Q: What is the target, and where is the site?

A: It is a DUF6318 domain-containing protein from Micrococcus cohnii. The site spans a helical patch, several strands and nearby loops.

Q: The target sequence is: MKKNTPEGAEAAVQYWWDTVYYLDETGNSDLMLDASHEDCSYCNRYATVMEEWYSSEKGWREGSRVTVGDSFTSEFEGGTQVGSKIYISEANAWDAEGKPRNDMSDVAYSDESWSFGLVFDSEDHHWKMWVVNREQP

The starting 79-residue minibinder is: RPPPFSEREKEFFIRLLRRYARRAKRRFGGDSDLYKEARRLLRALEADDDSVTLRDIFEFVQDYQKAFFADSSLSELNQ

Here is the predicted structure of the unmutated complex.
Amino acid sequence: MKKNTPEGAEAAVQYWWDTVYYLDETGNSDLMLDASHEDCSYCNRYATVMEEWYSSEKGWREGSRVTVGDSFTSEFEGGTQVGSKIYISEANAWDAEGKPRNDMSDVAYSDESWSFGLVFDSEDHHWKMWVVNREQP
Amino acid sequence: RPPPFSEREKEFFIRLLRRYARRAKRRFGGDSDLYKEARRLLRALEADDDSVTLRDIFEFVQDYQKAFFADSSLSELNQ
Repeated sequence: MKKNTPEGAEAAVQYWWDTVYYLDETGNSDLMLDASHEDCSYCNRYATVMEEWYSSEKGWREGSRVTVGDSFTSEFEGGTQVGSKIYISEANAWDAEGKPRNDMSDVAYSDESWSFGLVFDSEDHHWKMWVVNREQP
Repeated sequence: RPPPFSEREKEFFIRLLRRYARRAKRRFGGDSDLYKEARRLLRALEADDDSVTLRDIFEFVQDYQKAFFADSSLSELNQ
């Protein structure tokens, strides 16, 4: 969402996961990185791994379907935190020889607590993902 | 001024900082800057020190992830 509001930040989390799905399916990180702050360590590593997977290792991966569940927001200087339950589908990955690769796949997750820090970019007029973090049990 | 941490936020970030401090100490040692910062933030959050903000925690999380993600696989990235 392009509105500088907590509701806009929540919608931006779902959009960001949609761009991750596109990256997962294609190896093209342009949409995700456009939706991400340049200092997002999670985003940058995700892009690097996926670009090498497709271009160098010649692998392939299914996209993870992500649904953002119950959410809450809190403000900080320059941004909004979105805490939410996340539901992620299973996604398999295969190397160039068609062999499965567990280090590049996901099992299905349900009811997982995550925290997202987003910053609003006033020049691009949309929220950008800055911090992606998973609460571990 | 940003509002103070809710109890839900405090519980989330105290657990996160305890985990990150433990892992930073194990991998980089108890004298590492990463461990010390995790401990500083954790102590401040437990004491309701209002000088520590959510932005401070997120800046630390970026530093932590930069250190731990340098060679992570995709599956490890979601740890």

How are edits judged?

A: Structures and outcomes are computed, not measured, with binding effects predicted by scoring modelled interfaces. Each trial edits the binder and is compared with the parent, the best design so far.

Q: Take F12->L. In the binder's first helix, F12 rests on target S113, W114, S115 and E135.

A: The modelled interface deteriorates sharply, with no reliable pose. Leucine probably cannot cover this strand surface as a flat ring does.

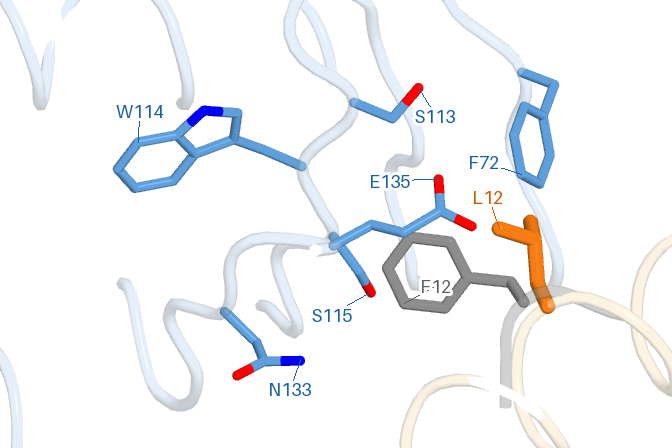
F12->L overlaid on the parent's pose near target S113 and W114, with the old side chain gray, the new orange and the target blue. The close-ups each come from a single predicted structure, whose polar contacts are dashed; the discussion ignores those that don't recur across predictions.

Q: What about L77->N? This fourth-helix leucine lies against target R45 and Y46.

A: Predicted affinity is far lower, and placement becomes uncertain. A polar amide likely suits the tyrosine ring and arginine stem poorly.

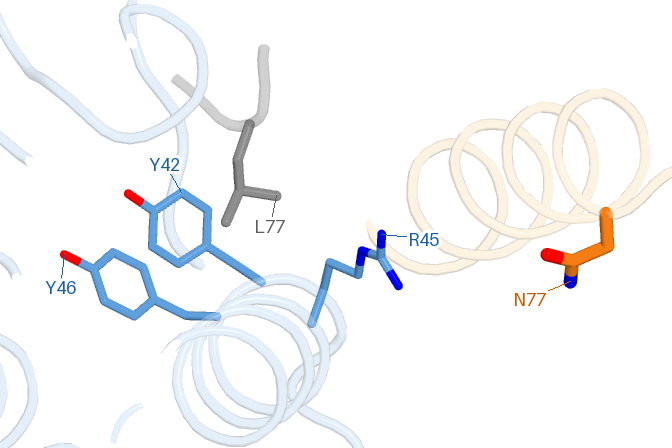
L77->N on the parent's pose, near target R45 and Y46.

Q: And R8->N with Q62->Y? R8 touches target F72; Q62, in the third helix, hydrogen-bonds to target S41 and the W130 backbone.

A: The pair is far inferior by the score, without a dependable pose. Tyrosine may crowd that polar spot, but neither edit is isolated.

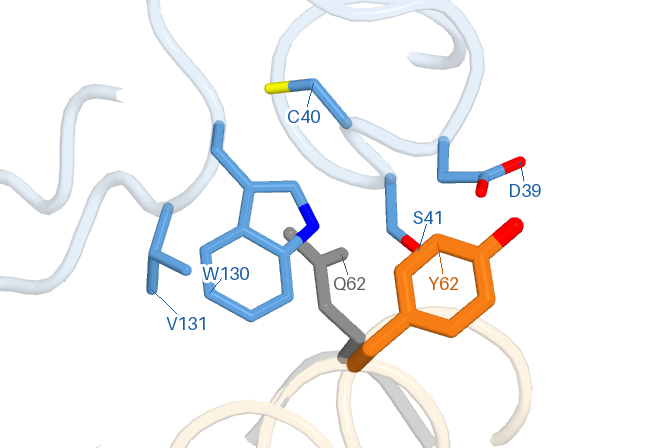
Q62->Y on the parent's pose, near target S41 and W130.

Q: What does R19->M do? R19 hydrogen-bonds to the target's R134 backbone and touches Q136.

A: It is predicted to bind more weakly, in no clear arrangement. Methionine cannot donate that hydrogen bond, a plausible cause.

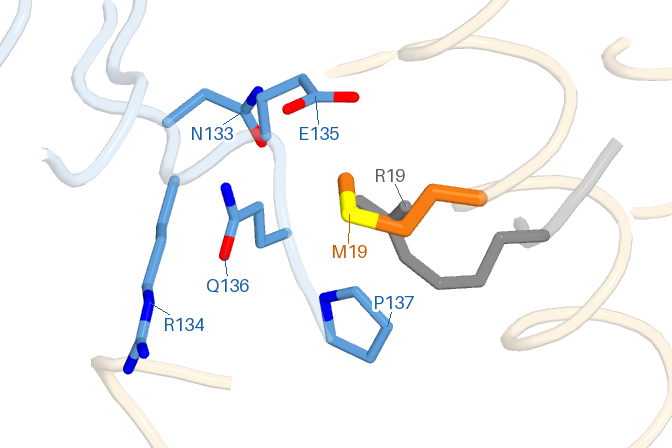
R19->M near target R134 and Q136.

Q: Consider F12->I with E59->D. F12 covers the target strand around W114, and E59 leans on target W130.

A: The modelled interface deteriorates greatly, leaving the pose unresolved. Losing the ring could suffice, as F12->L suggests; aspartate's share is unknown.

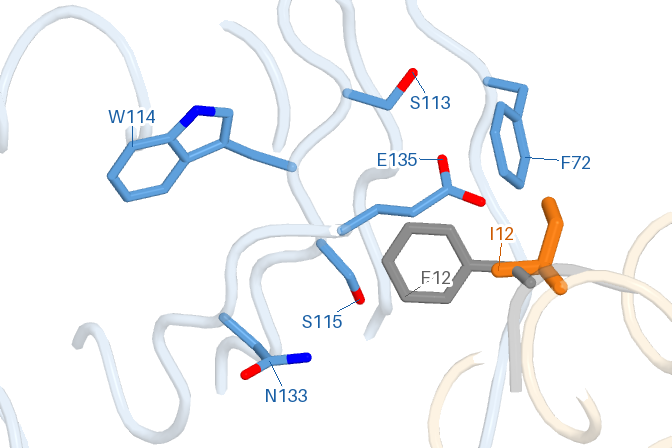
F12->I on the parent's pose, near target W114 and S115.

Q: How about F12->N, S75->G and L77->W? Besides the contacts of F12 and L77, this involves S75's hydrogen bonds to target D103.

A: Predicted affinity is much lower, with no trustworthy pose. The ring at 12 goes again, glycine may loosen the helix, and tryptophan may be oversized.

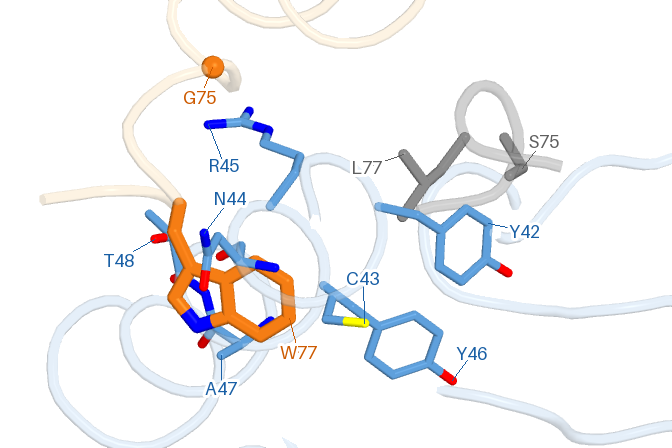
L77->W and S75->G on the parent's pose, near target R45 and Y46.

Q: What of E59->L with S72->A? E59 touches target W130, and the backbone of loop residue S72 bonds to target R45.

A: The modelled interface improves, making this the parent. Both contacts persist, and binder Q62 gains a bond to the target's D39 backbone, though some contacts near the fourth helix lapse. Leucine may suit tryptophan better than a carboxylate does, but the credit cannot be divided.

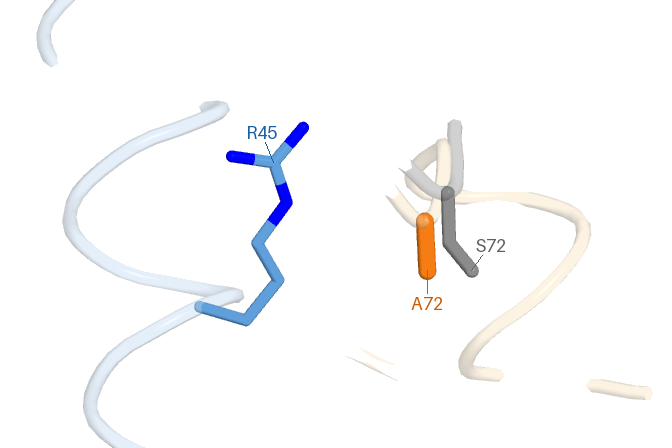
S72->A beside target R45.

Q: Take L16->I with V61->K. L16 meets target N133, and V61 meets target V131.

A: This variant is predicted to bind far more weakly and has no settled pose. Either extra branching near the backbone or a long, charged lysine could disturb the fit.

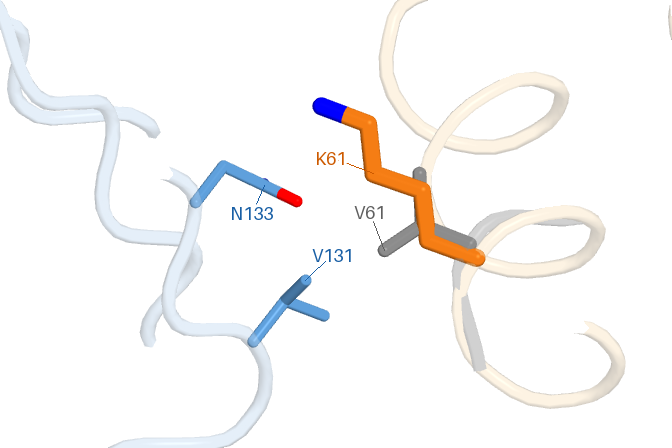
V61->K on the parent's pose, near target V131 and N133.

Q: And R8->K with L74->F? R8 touches target F72 and forms a salt bridge with D70; L74 nestles against target Y46, R61 and M104.

A: Predicted affinity is about unchanged, so the parent stays. K8 loses the bridge, while F74 also reaches target V49, M50 and D106. Gains and losses may cancel.

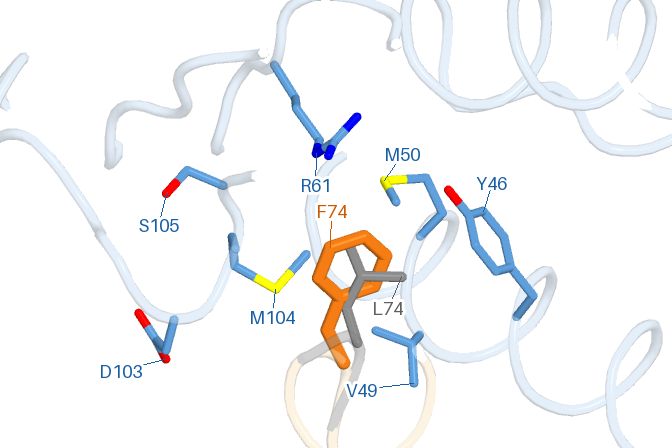
L74->F among target Y46, V49, M50 and M104.

Q: What about L54->G, F69->H and N78->D? L54 touches target F76 and Q81, F69 lies on target S41, Y42 and R45, and N78 hydrogen-bonds to target Y42.

A: By the score it is far inferior, and its placement is unclear. Glycine removes packing, histidine adds polarity and aspartate adds charge; any could contribute.

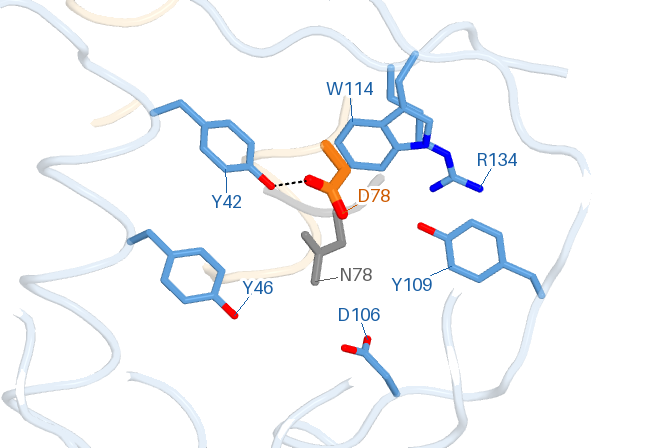
N78->D near target Y42 and R134.

Q: Consider L54->K with L77->F. These leucines contact target F76 and Q81, and target Y42, R45 and Y46, respectively.

A: The modelled interface deteriorates severely, with no convincing pose. Charge beside the target's F76 or a rigid ring at binder position 77 might be responsible.

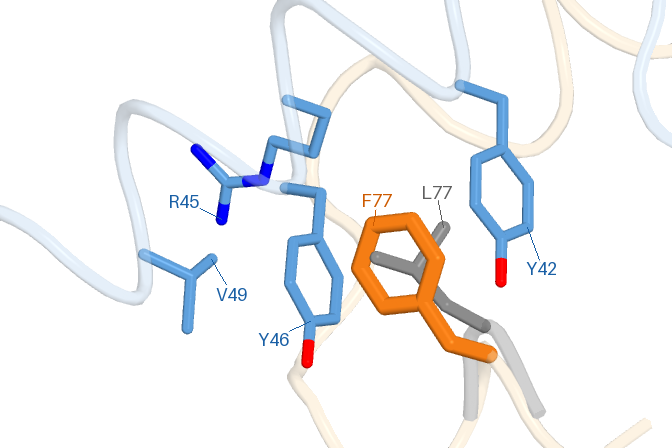
L77->F near target Y42, R45 and Y46.

Q: How about R8->P, L16->V and A70->E? R8 engages target D70 and F72, L16 touches target N133, and A70 grazes target R45.

A: Predicted affinity is lower. P8 has no lasting contact, V16 only brushes target N133 and E135, and E70's backbone bonds to target R45. Thinner first-helix packing probably outweighs the gains.

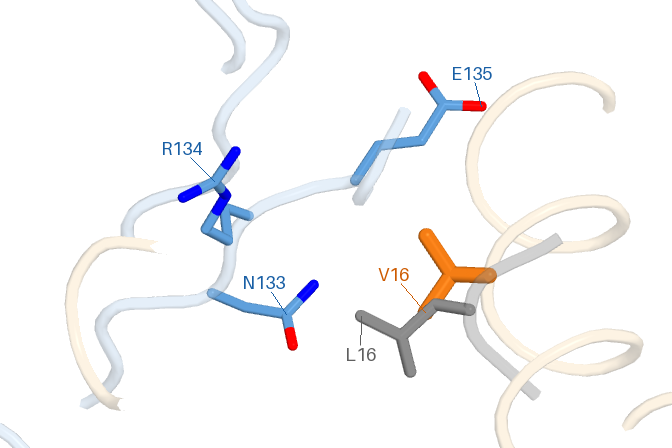
L16->V near target N133 and E135.

Q: What of F13->Y with Q62->N? F13 skims target S115; Q62 hydrogen-bonds to target S41 and the D39 and W130 backbones.

A: The pair is predicted to bind more tightly and becomes the parent. Y13 hydrogen-bonds to target Q81 and S115, while N62 keeps its partners and adds backbone bonds with S41. The added hydroxyl and shorter amide may both help.

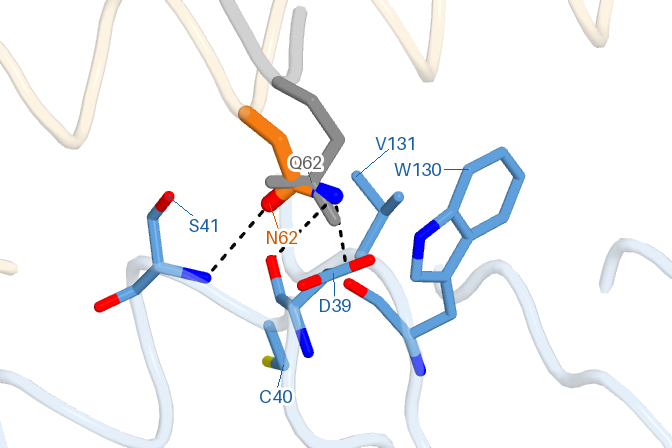
Q62->N near target D39, S41 and W130.

Q: What does L16->F do, where leucine contacts target N133?

A: Predicted affinity is far lower. F16 still touches N133, but binder F12 loses target N133 and R134, and binder E9 loses its bond to target Q81. The larger ring probably displaces its neighbours.

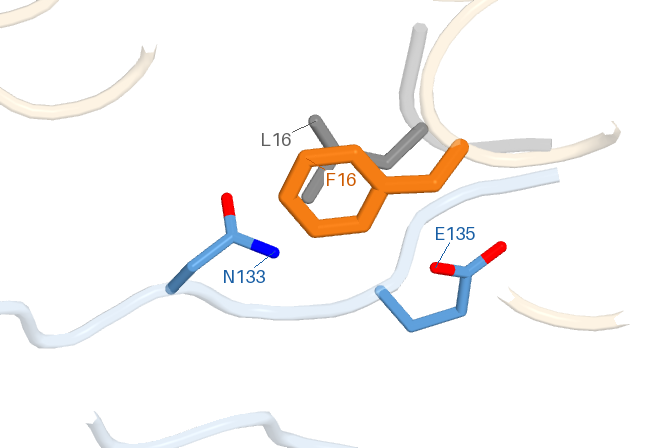
L16->F near target N133 and E135, with the parent laid onto the new pose.

Q: And L77->I, where leucine rests on target Y42, R45 and Y46?

A: It is superior by the score and is carried forward. I77 keeps Y42 and R45, and binder F69 regains target Y42. A compact aliphatic side chain seems to fit here, though the contacts hardly explain isoleucine's advantage.

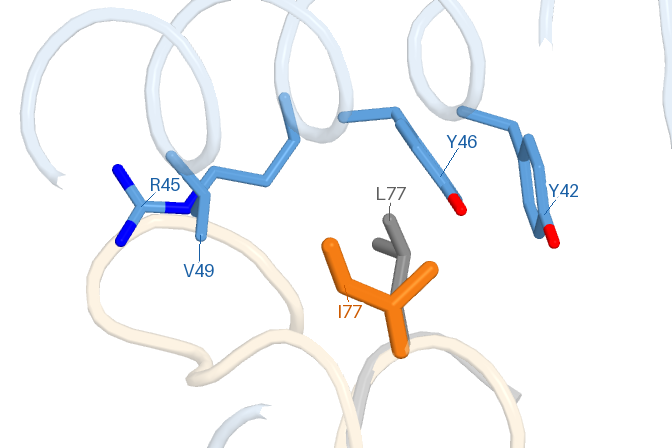
L77->I near target Y42, R45 and Y46.

Q: Take F58->L, V61->S and F69->L. F58 spans target F76, Q81, G117, W130 and V131; V61 touches target V131; F69 lies on target Y42 and R45.

A: The modelled interface improves, and all three enter the parent. L58 retains target F76, W130 and V131, S61 hydrogen-bonds to target N133, and L69 retains target R45. Smaller side chains may let the helix settle while serine adds a polar link, but no edit is isolated.

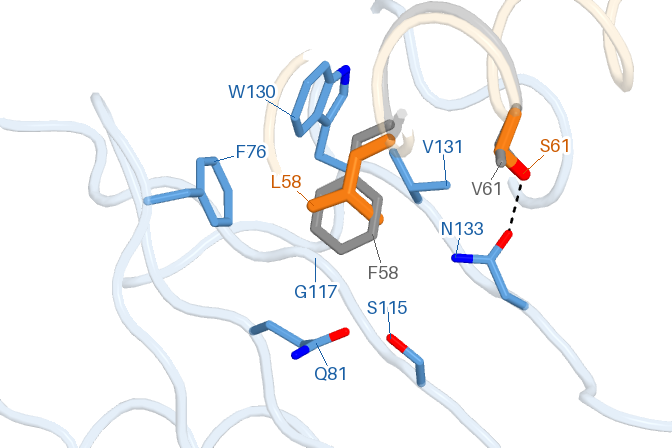
F58->L and V61->S near target F76, V131 and N133.

Q: What about S61->I with L69->F? S61 bonds to target N133, and L69 contacts target R45.

A: It is predicted to bind much more weakly. I61 presses on target V131 and N133 without the hydrogen bond, F69 recovers target Y42, and binder F12 loses target N133 and R134. Since earlier parents carried F69, isoleucine is the likelier cause.

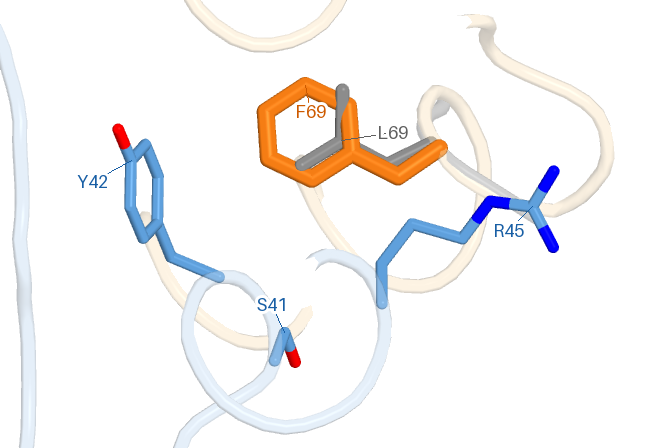
L69->F near target Y42 and R45.

Q: And F12->M, Y20->V and R55->Q? F12 covers target S113 to S115 and N133 to E135, Y20 grazes target N133, and R55 touches target F76 and bonds to the target's E77 backbone.

A: The modelled interface deteriorates steeply, and no firm pose emerges. That fits the other F12 replacements, although the accompanying edits may also cost something.

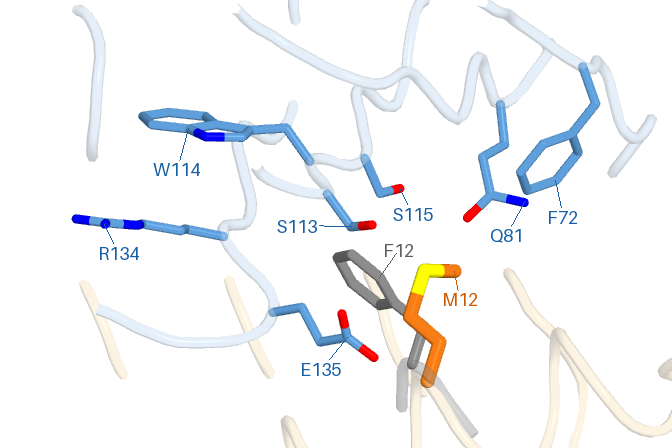
F12->M on the parent's pose, near target W114 and E135.

Q: Which design is best overall?

A: The one combining F13->Y, F58->L, E59->L, V61->S, Q62->N, F69->L, S72->A and L77->I. It is far superior to the start by the score, with a confidently predicted interface.

Its sequence is: RPPPFSEREKEFYIRLLRRYARRAKRRFGGDSDLYKEARRLLRALEADDDSVTLRDILLFSNDYQKAFLADASLSEINQ

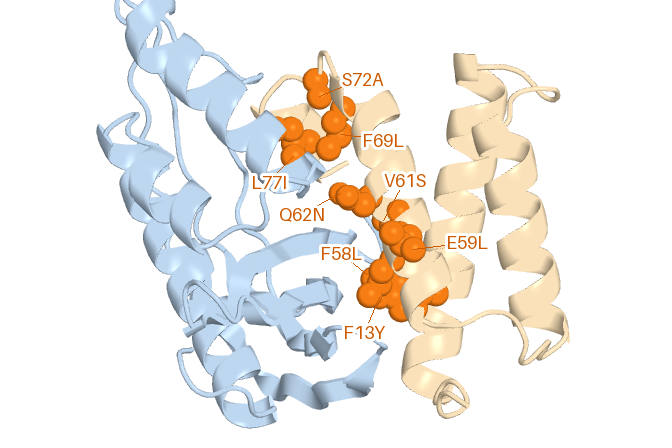
The final complex, target pale blue and binder pale orange, with side chains that differ from the start as orange spheres.

Q: What does this target want from a binder?

A: In the first helix, the predictions favor F12's ring over the target strand around W114, leucine at 16 against target N133, and R19 reaching the target backbone. Y13 adds hydrogen bonds to target Q81 and S115.

In the third helix, they favor leucines at 54, 58 and 59 against target F76 and W130, with small polar S61 and N62 bonding to target N133 and S41, though these were varied only in combinations. Further along, binder L69 and I77 meet target R45, while position 74 appears to accept leucine or phenylalanine near target Y46 and M104.

They disfavor losing the ring at 12, adding one at 16, methionine at 19 and asparagine at 77. More tentatively, they discourage long or bulky side chains at 61 and aromatics at 62 and 77.